User: What surface does this minibinder cover on its target, the tRNA(fMet)-specific endonuclease VapC from unclassified Acidobacteriota?

Target: MSRALVLDTNVLVSAALKPESDLARIVEKVLLRQAPLYVCPSIVAEYREVLNRPKFRPKGLPPAWLPRLLQVAFHEPEPAPWPLEGLDPDDLVFLGLAKATGAVLVTGNLGHFPEAIREGVVVYTPGEYLKISA

Starting binder: NEGAKMKDLSPEQQDTVINVHAVALMRVAMSKKSPEKVLKESLEKFKKMLSPKQAAVLKRMYREYIAAQ

The predicted pose of the binder on its target:
Amino acid sequence: MSRALVLDTNVLVSAALKPESDLARIVEKVLLRQAPLYVCPSIVAEYREVLNRPKFRPKGLPPAWLPRLLQVAFHEPEPAPWPLEGLDPDDLVFLGLAKATGAVLVTGNLGHFPEAIREGVVVYTPGEYLKISA
Amino acid sequence: NEGAKMKDLSPEQQDTVINVHAVALMRVAMSKKSPEKVLKESLEKFKKMLSPKQAAVLKRMYREYIAAQ
Repeated sequence: MSRALVLDTNVLVSAALKPESDLARIVEKVLLRQAPLYVCPSIVAEYREVLNRPKFRPKGLPPAWLPRLLQVAFHEPEPAPWPLEGLDPDDLVFLGLAKATGAVLVTGNLGHFPEAIREGVVVYTPGEYLKISA
Repeated sequence: NEGAKMKDLSPEQQDTVINVHAVALMRVAMSKKSPEKVLKESLEKFKKMLSPKQAAVLKRMYREYIAAQ
């Protein structure tokens, strides 16, 4: 059983567009129940909103696996508001959920989650996550 | 095992088959390889996770997918 995780939305977008990527392998682990995925209401809403954007429709999105991913995920209450400001307020909920569950946060863009605001949440790139889960 | 049906599996076994099928179709949708080749590779990759009955059910689901293309 790999470490429980929270996924930045862009990891799902990349997994849907790049099947041979590390991100696609992480989504596969979650679908196979080999890594627990945590979500909360605002994150579920963001996944659905972003993956349904018209710009992705020519690329075949939303992916057919999204409903199943959400069915296997562990649904938690909305976390408490994060005490520190980041570049984008919408990113802070990922830190809040990771903190509340003890999960690691996985993102393709560490710059969205500067070290100064993490408050002890472990943040990995997809490659780093797969390396510790091997 | 060719006669095995989804209903012959425990709920946990059904869940595993459904999830492996979802992963296989994810790979089909994103691959340049033929669906037949991708699904064959997926079956071999996950065979050790599956009972003989589960593998038979999954193989039937793959045949049904290919036939519908």

Reply: It covers a mostly helical patch where the target's nonpolar Pro19, Ala24, Val27, Leu31, Leu32 and Trp65 lie alongside charged Glu28, Arg33 and Arg68. The 69-residue binder meets it mainly through its first helix. All structures and outcomes here come from computation, not experiment. Each step mutates the best binder so far, called the reference, and is compared with it.

User: What does threonine in place of Ser51 do?

Reply: It is predicted to be neutral. Neither side chain keeps a steady contact with the target from this loop, and the starting design remains the reference.

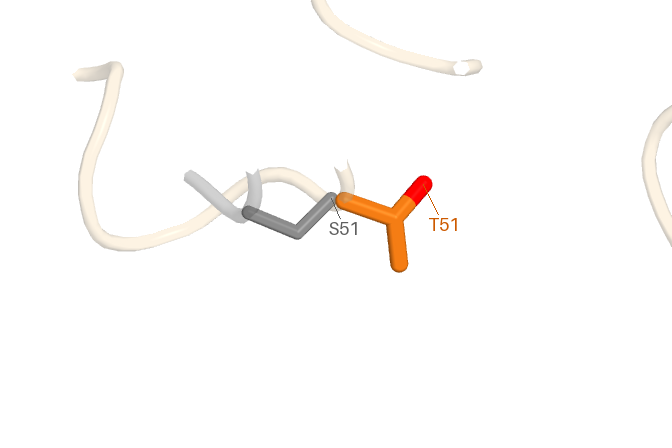
Threonine (orange) in place of Ser51 (gray), with no target residue near enough to appear in blue. In every panel, a dashed line is a polar contact in that particular model; the text follows the consensus of the predictions, so the two can differ.

User: And glycine in place of Asp15?

Reply: This is predicted to weaken binding greatly. Asp15, in the first helix, forms salt bridges with the target's Arg33 and Arg68, whereas the glycine variant cannot be placed reliably. Losing the charge probably matters, and glycine may also loosen the helix.

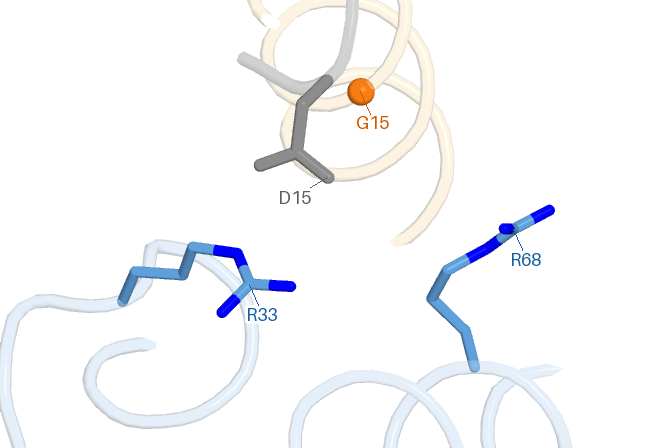
Glycine in place of Asp15, with target Arg33 and Arg68.

User: What about tyrosine in place of Arg27?

Reply: It is expected to enhance affinity greatly, and becomes the reference. This first-helix position trades a salt bridge with the target's Glu28 for a hydrogen bond to it and packing against target Ala24. The binder's second helix also gains contacts: Lys45 forms a salt bridge with Glu28, Phe46 rests against that glutamate, and Met49 meets target Leu32. The ring may help by covering surface while still offering a polar group.

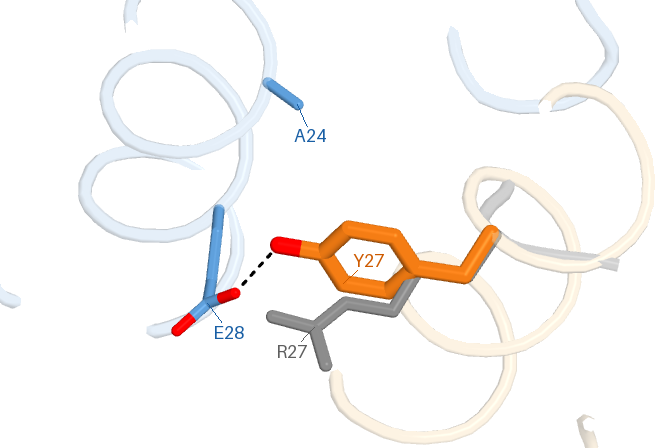
Tyrosine in place of Arg27, with target Ala24 and Glu28.

User: How does isoleucine in place of Asn19 fare?

Reply: Binding is predicted to weaken sharply. From the first helix, Asn19 hydrogen-bonds to the target's Arg68 and the backbone of its Leu31. Isoleucine's side chain can make neither bond, which may be why no dependable binding arrangement emerges.

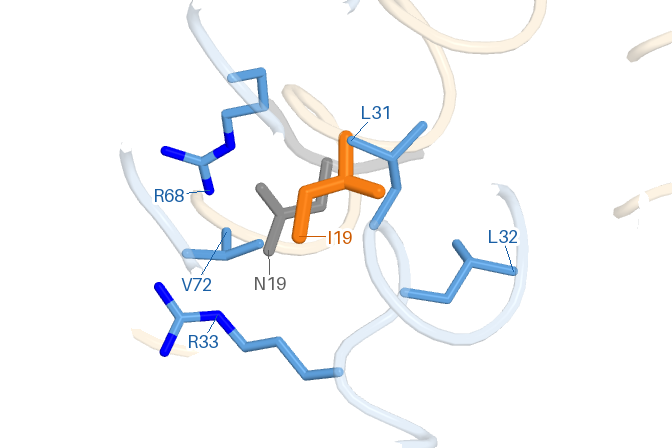
Isoleucine in place of Asn19, with target Leu31, Leu32 and Arg68.

User: And aspartate in place of Tyr27?

Reply: This mutation is predicted to be strongly deleterious. Aspartate gains a salt bridge with target Arg25 but puts negative charge beside target Glu28, while the binder's Lys45 ends up near Arg25. Repulsion and lost packing probably outweigh the new pairing.

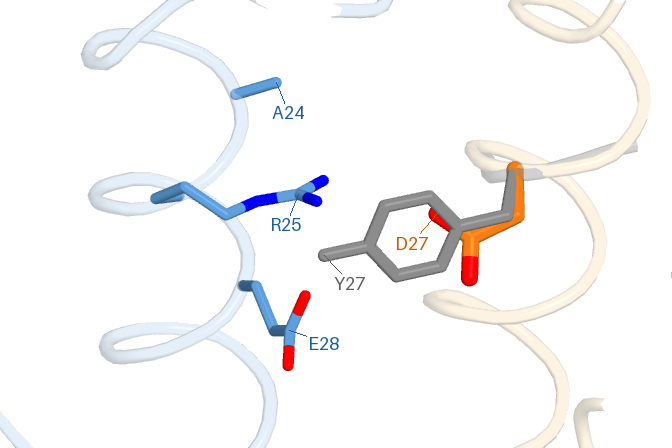
Aspartate in place of Tyr27, with target Ala24, Arg25 and Glu28.

User: What happens with leucine in place of Ile18?

Reply: Affinity is expected to stay about the same, so the reference is unchanged. Both side chains lie against the target's Arg68 from the first helix, suggesting that either aliphatic shape serves.

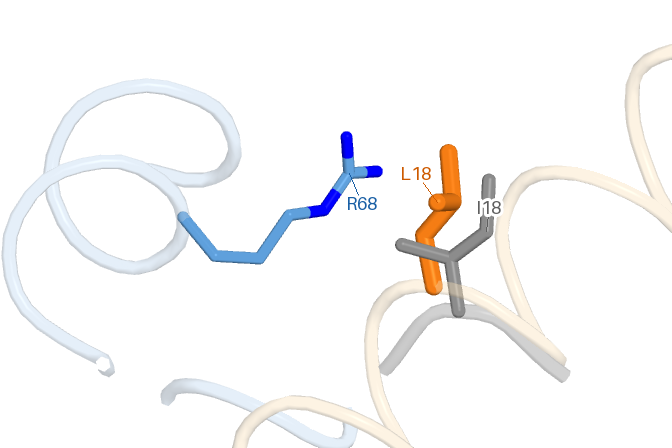
Leucine in place of Ile18, with target Arg68.

User: And methionine in place of Gln54?

Reply: It is predicted to strengthen binding, and joins Tyr27 in the reference. Neither residue at this third-helix position steadily touches the target, so direct contacts do not explain the gain. Elsewhere, the binder's Ala22, Leu25 and Tyr27 pick up target Leu31, Ala64 and Pro19, respectively, while its Met30 and Met49 lose target Ala24 and Leu32. The binder may be settling differently.

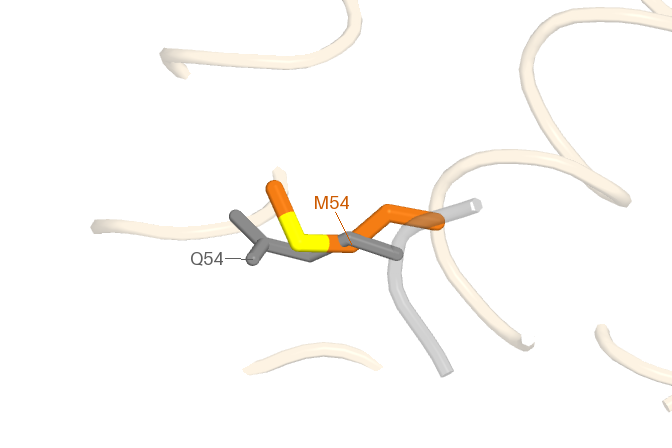
Methionine in place of Gln54, with no target residue close enough to draw.

User: What does histidine in place of Asn19 do?

Reply: It is expected to reduce affinity greatly. Asparagine makes its two hydrogen bonds while fitting against the target's Leu31 and Leu32, but with histidine the binder's placement is uncertain. Histidine can hydrogen-bond too, so its bulk or geometry is the likelier problem.

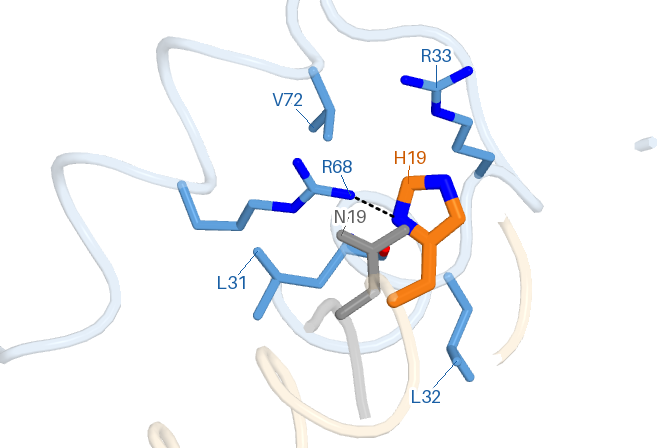
Histidine in place of Asn19, with target Leu31, Leu32 and Arg68.

User: How about tyrosine in place of Phe46?

Reply: This step is predicted to weaken binding. Phe46, in the second helix, leans on the target's Glu28 and Leu32. Tyrosine keeps the leucine contact but hydrogen-bonds to the glutamate instead, which may not repay the cost of drawing its hydroxyl out of water.

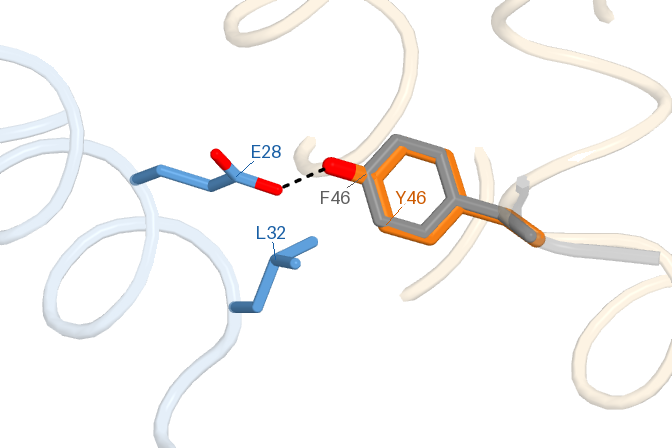
Tyrosine in place of Phe46, with target Glu28 and Leu32.

User: And glutamine in place of Tyr27?

Reply: A large reduction in affinity is expected. Glutamine keeps the hydrogen bond to the target's Glu28 but loses the ring's packing against that residue and target Pro19. The binder's Phe46 also leaves Glu28. The hydrogen bond alone appears insufficient.

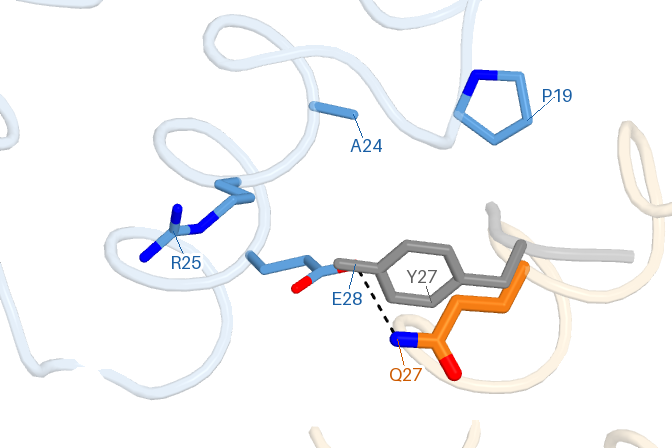
Glutamine in place of Tyr27, with target Pro19 and Glu28.

User: What about histidine in place of Ile18?

Reply: It is predicted to be deleterious. Histidine still lies against target Arg68, but the binder's Tyr27, Met30 and Phe46 lose target Pro19, Leu17 and Glu28, respectively, while its Ala22 gains target Trp65. The polar ring may shift how the helix sits.

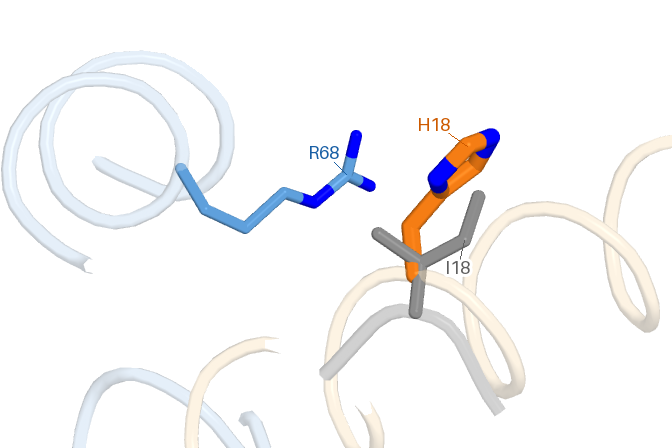
Histidine in place of Ile18, with target Arg68.

User: And tyrosine in place of Asp15?

Reply: This mutation is predicted to weaken binding severely. Both salt bridges to the target's arginines vanish, and tyrosine only grazes Arg68. Together with the glycine result, this suggests that the site needs a negative charge.

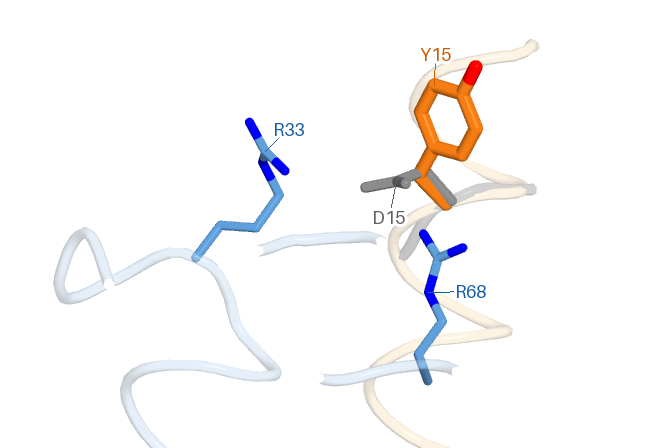
Tyrosine in place of Asp15, with target Arg33 and Arg68.

User: How does isoleucine in place of Met26 fare?

Reply: It is expected to reduce affinity sharply. From the first helix, methionine reaches the target's Ala24, Val27, Glu28 and Trp65, whereas isoleucine retains only Trp65. The binder's Lys45 also loses its salt bridge. A shorter, branched side chain probably cannot follow this surface as flexible methionine does.

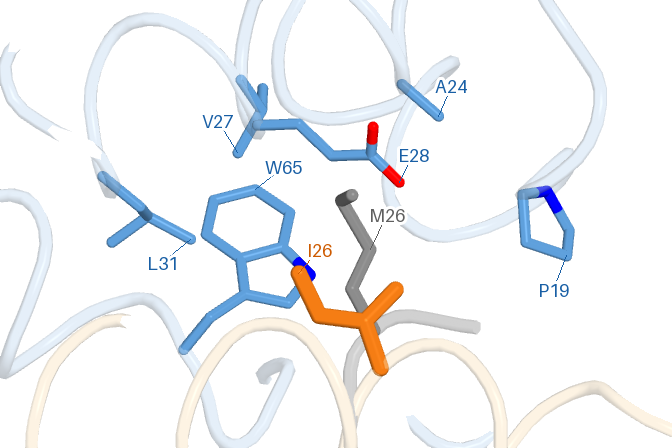
Isoleucine in place of Met26, with target Ala24, Val27, Glu28 and Trp65.

User: What does glutamate in place of Ile18 do?

Reply: Weaker binding is predicted. Glutamate rests against target Arg68 as isoleucine does, without forming a salt bridge, and the binder's Met26, Tyr27 and Met30 lose target Ala24, Pro19 and Leu17, respectively. This position seems better suited to nonpolar packing than to charge pairing.

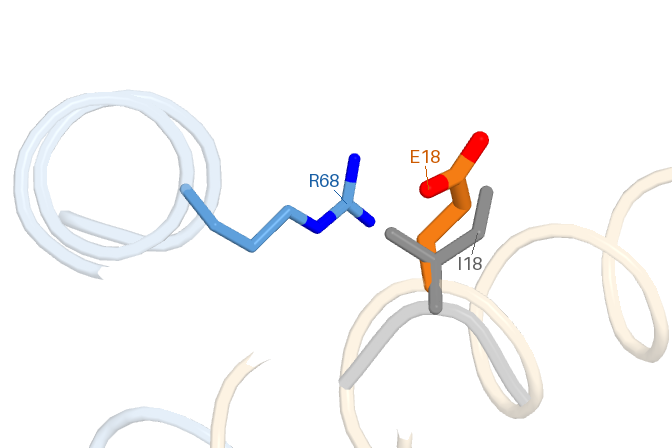
Glutamate in place of Ile18, with target Arg68.

User: And asparagine in place of Tyr27?

Reply: The step is predicted to be highly deleterious. Asparagine only brushes the target's Pro19 and loses tyrosine's packing and hydrogen bond with target Glu28. It probably lacks both the reach and the breadth of the ring.

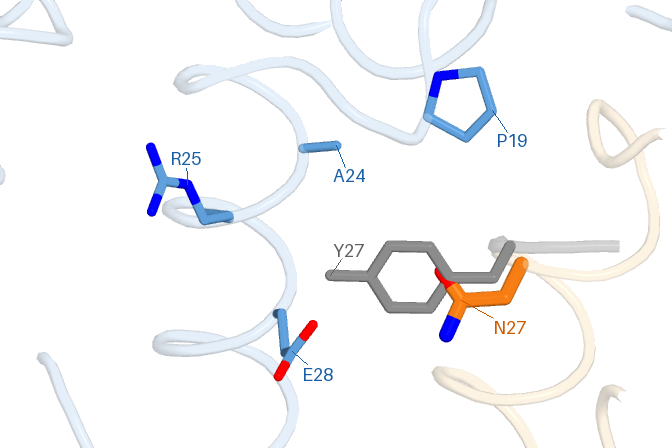
Asparagine in place of Tyr27, with target Pro19 and Glu28.

User: What happens with histidine in place of Leu25?

Reply: It is expected to reduce affinity. Leu25, in the first helix, sits against the target's Ala64, which histidine hardly reaches. The binder's Tyr27 and Met30 also lose target Pro19 and Leu17. Alanine's methyl group likely favors a nonpolar partner.

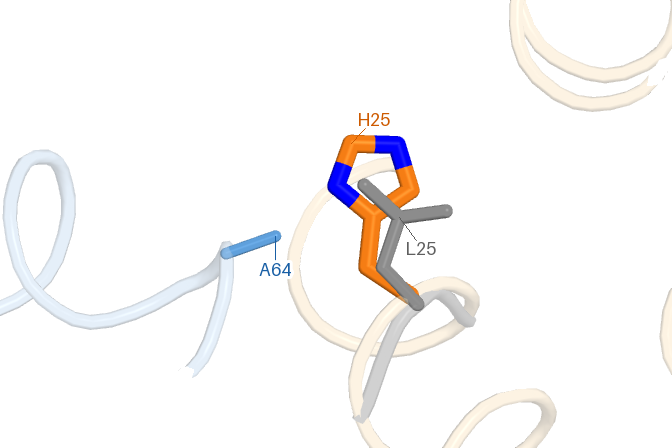
Histidine in place of Leu25, with target Ala64.

User: How about serine in place of Asn19?

Reply: This mutation is predicted to be neutral, and the reference keeps asparagine. Serine preserves the hydrogen bonds to the target's Leu31 backbone and Arg68, and still touches its Leu32. Set beside isoleucine and histidine, this suggests that the position needs a compact hydrogen-bonding side chain.

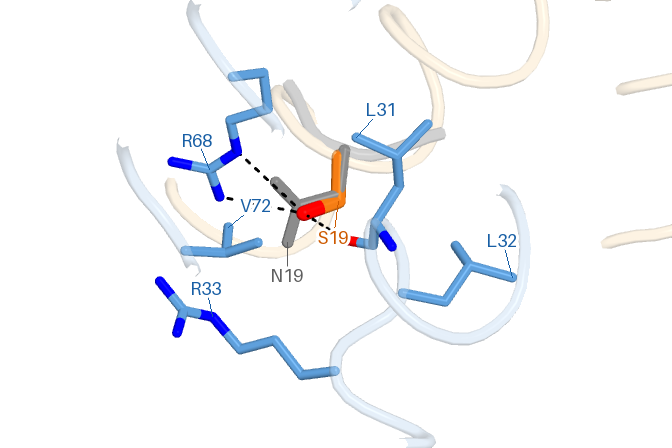
Serine in place of Asn19, with target Leu31, Leu32 and Arg68.

User: And tyrosine in place of Val23?

Reply: Binding is predicted to weaken greatly. Valine, in the first helix, nestles among the target's Glu28, Leu31 and Leu32. With tyrosine no trustworthy complex emerges, probably because the ring is too large for that space.

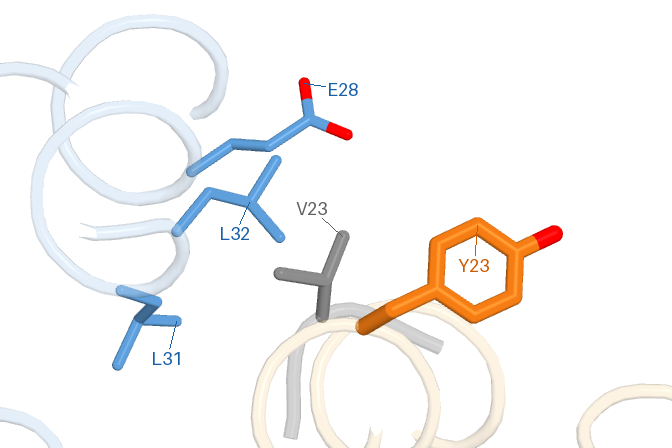
Tyrosine in place of Val23, with target Glu28, Leu31 and Leu32.

User: What does alanine in place of Phe46 do?

Reply: It is expected to reduce affinity steeply. Alanine loses the ring's contacts with target Glu28 and Leu32, and the binder's Ala22, Leu25 and Tyr27 shed packing too. Phenylalanine may therefore help seat the first helix as well.

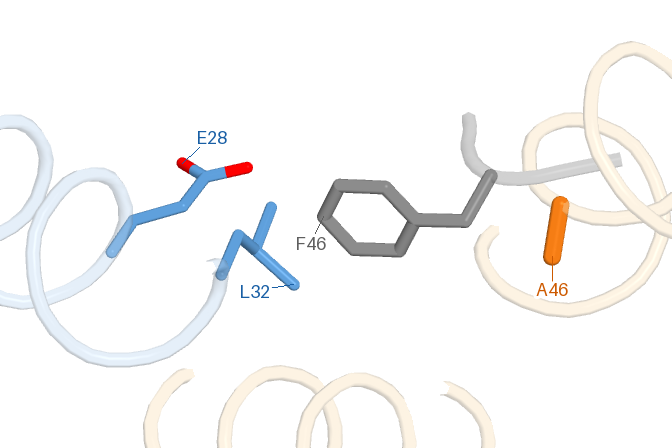
Alanine in place of Phe46, with target Glu28 and Leu32.

User: Which design is best overall?

Reply: It is the one with tyrosine in place of Arg27 and methionine in place of Gln54. It is predicted to bind far more strongly than the start, and its interface is modelled with confidence.

Final binder: NEGAKMKDLSPEQQDTVINVHAVALMYVAMSKKSPEKVLKESLEKFKKMLSPKMAAVLKRMYREYIAAQ

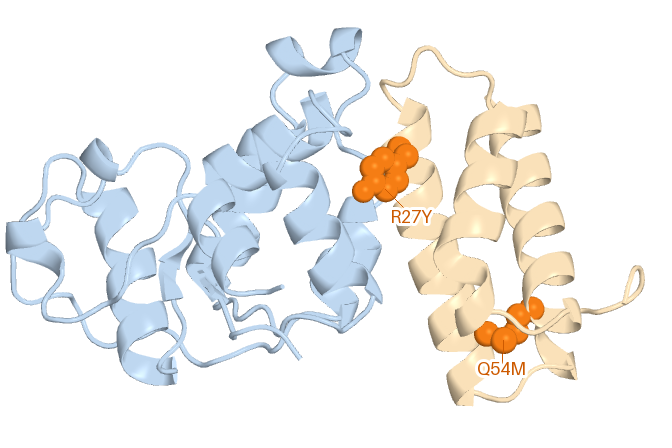
The final complex, with the target pale blue, the binder pale orange and the binder's Tyr27 and Met54 as orange spheres.

User: So what does this target want from a binder?

Reply: The predictions favor a first helix that combines polar anchors with close-fitting packing. They favor aspartate at binder position 15 for the target's Arg33 and Arg68, and asparagine or serine at 19 for its Leu31 backbone and Arg68. The preferred packing residues on the binder are isoleucine or leucine at 18, compact valine at 23, leucine at 25 and flexible methionine at 26. Around the target's Glu28, they favor tyrosine at binder position 27 and phenylalanine at 46, with Lys45 supplying a salt bridge. Methionine at 54 appears to help indirectly.

On the binder, the predictions argue against removing the charge at 15, bulky or nonpolar residues at 19, a large ring at 23, polar residues at 18 or 25, and isoleucine at 26. They also disfavor small polar or acidic residues at 27, and either removing the ring at 46 or giving it a hydroxyl.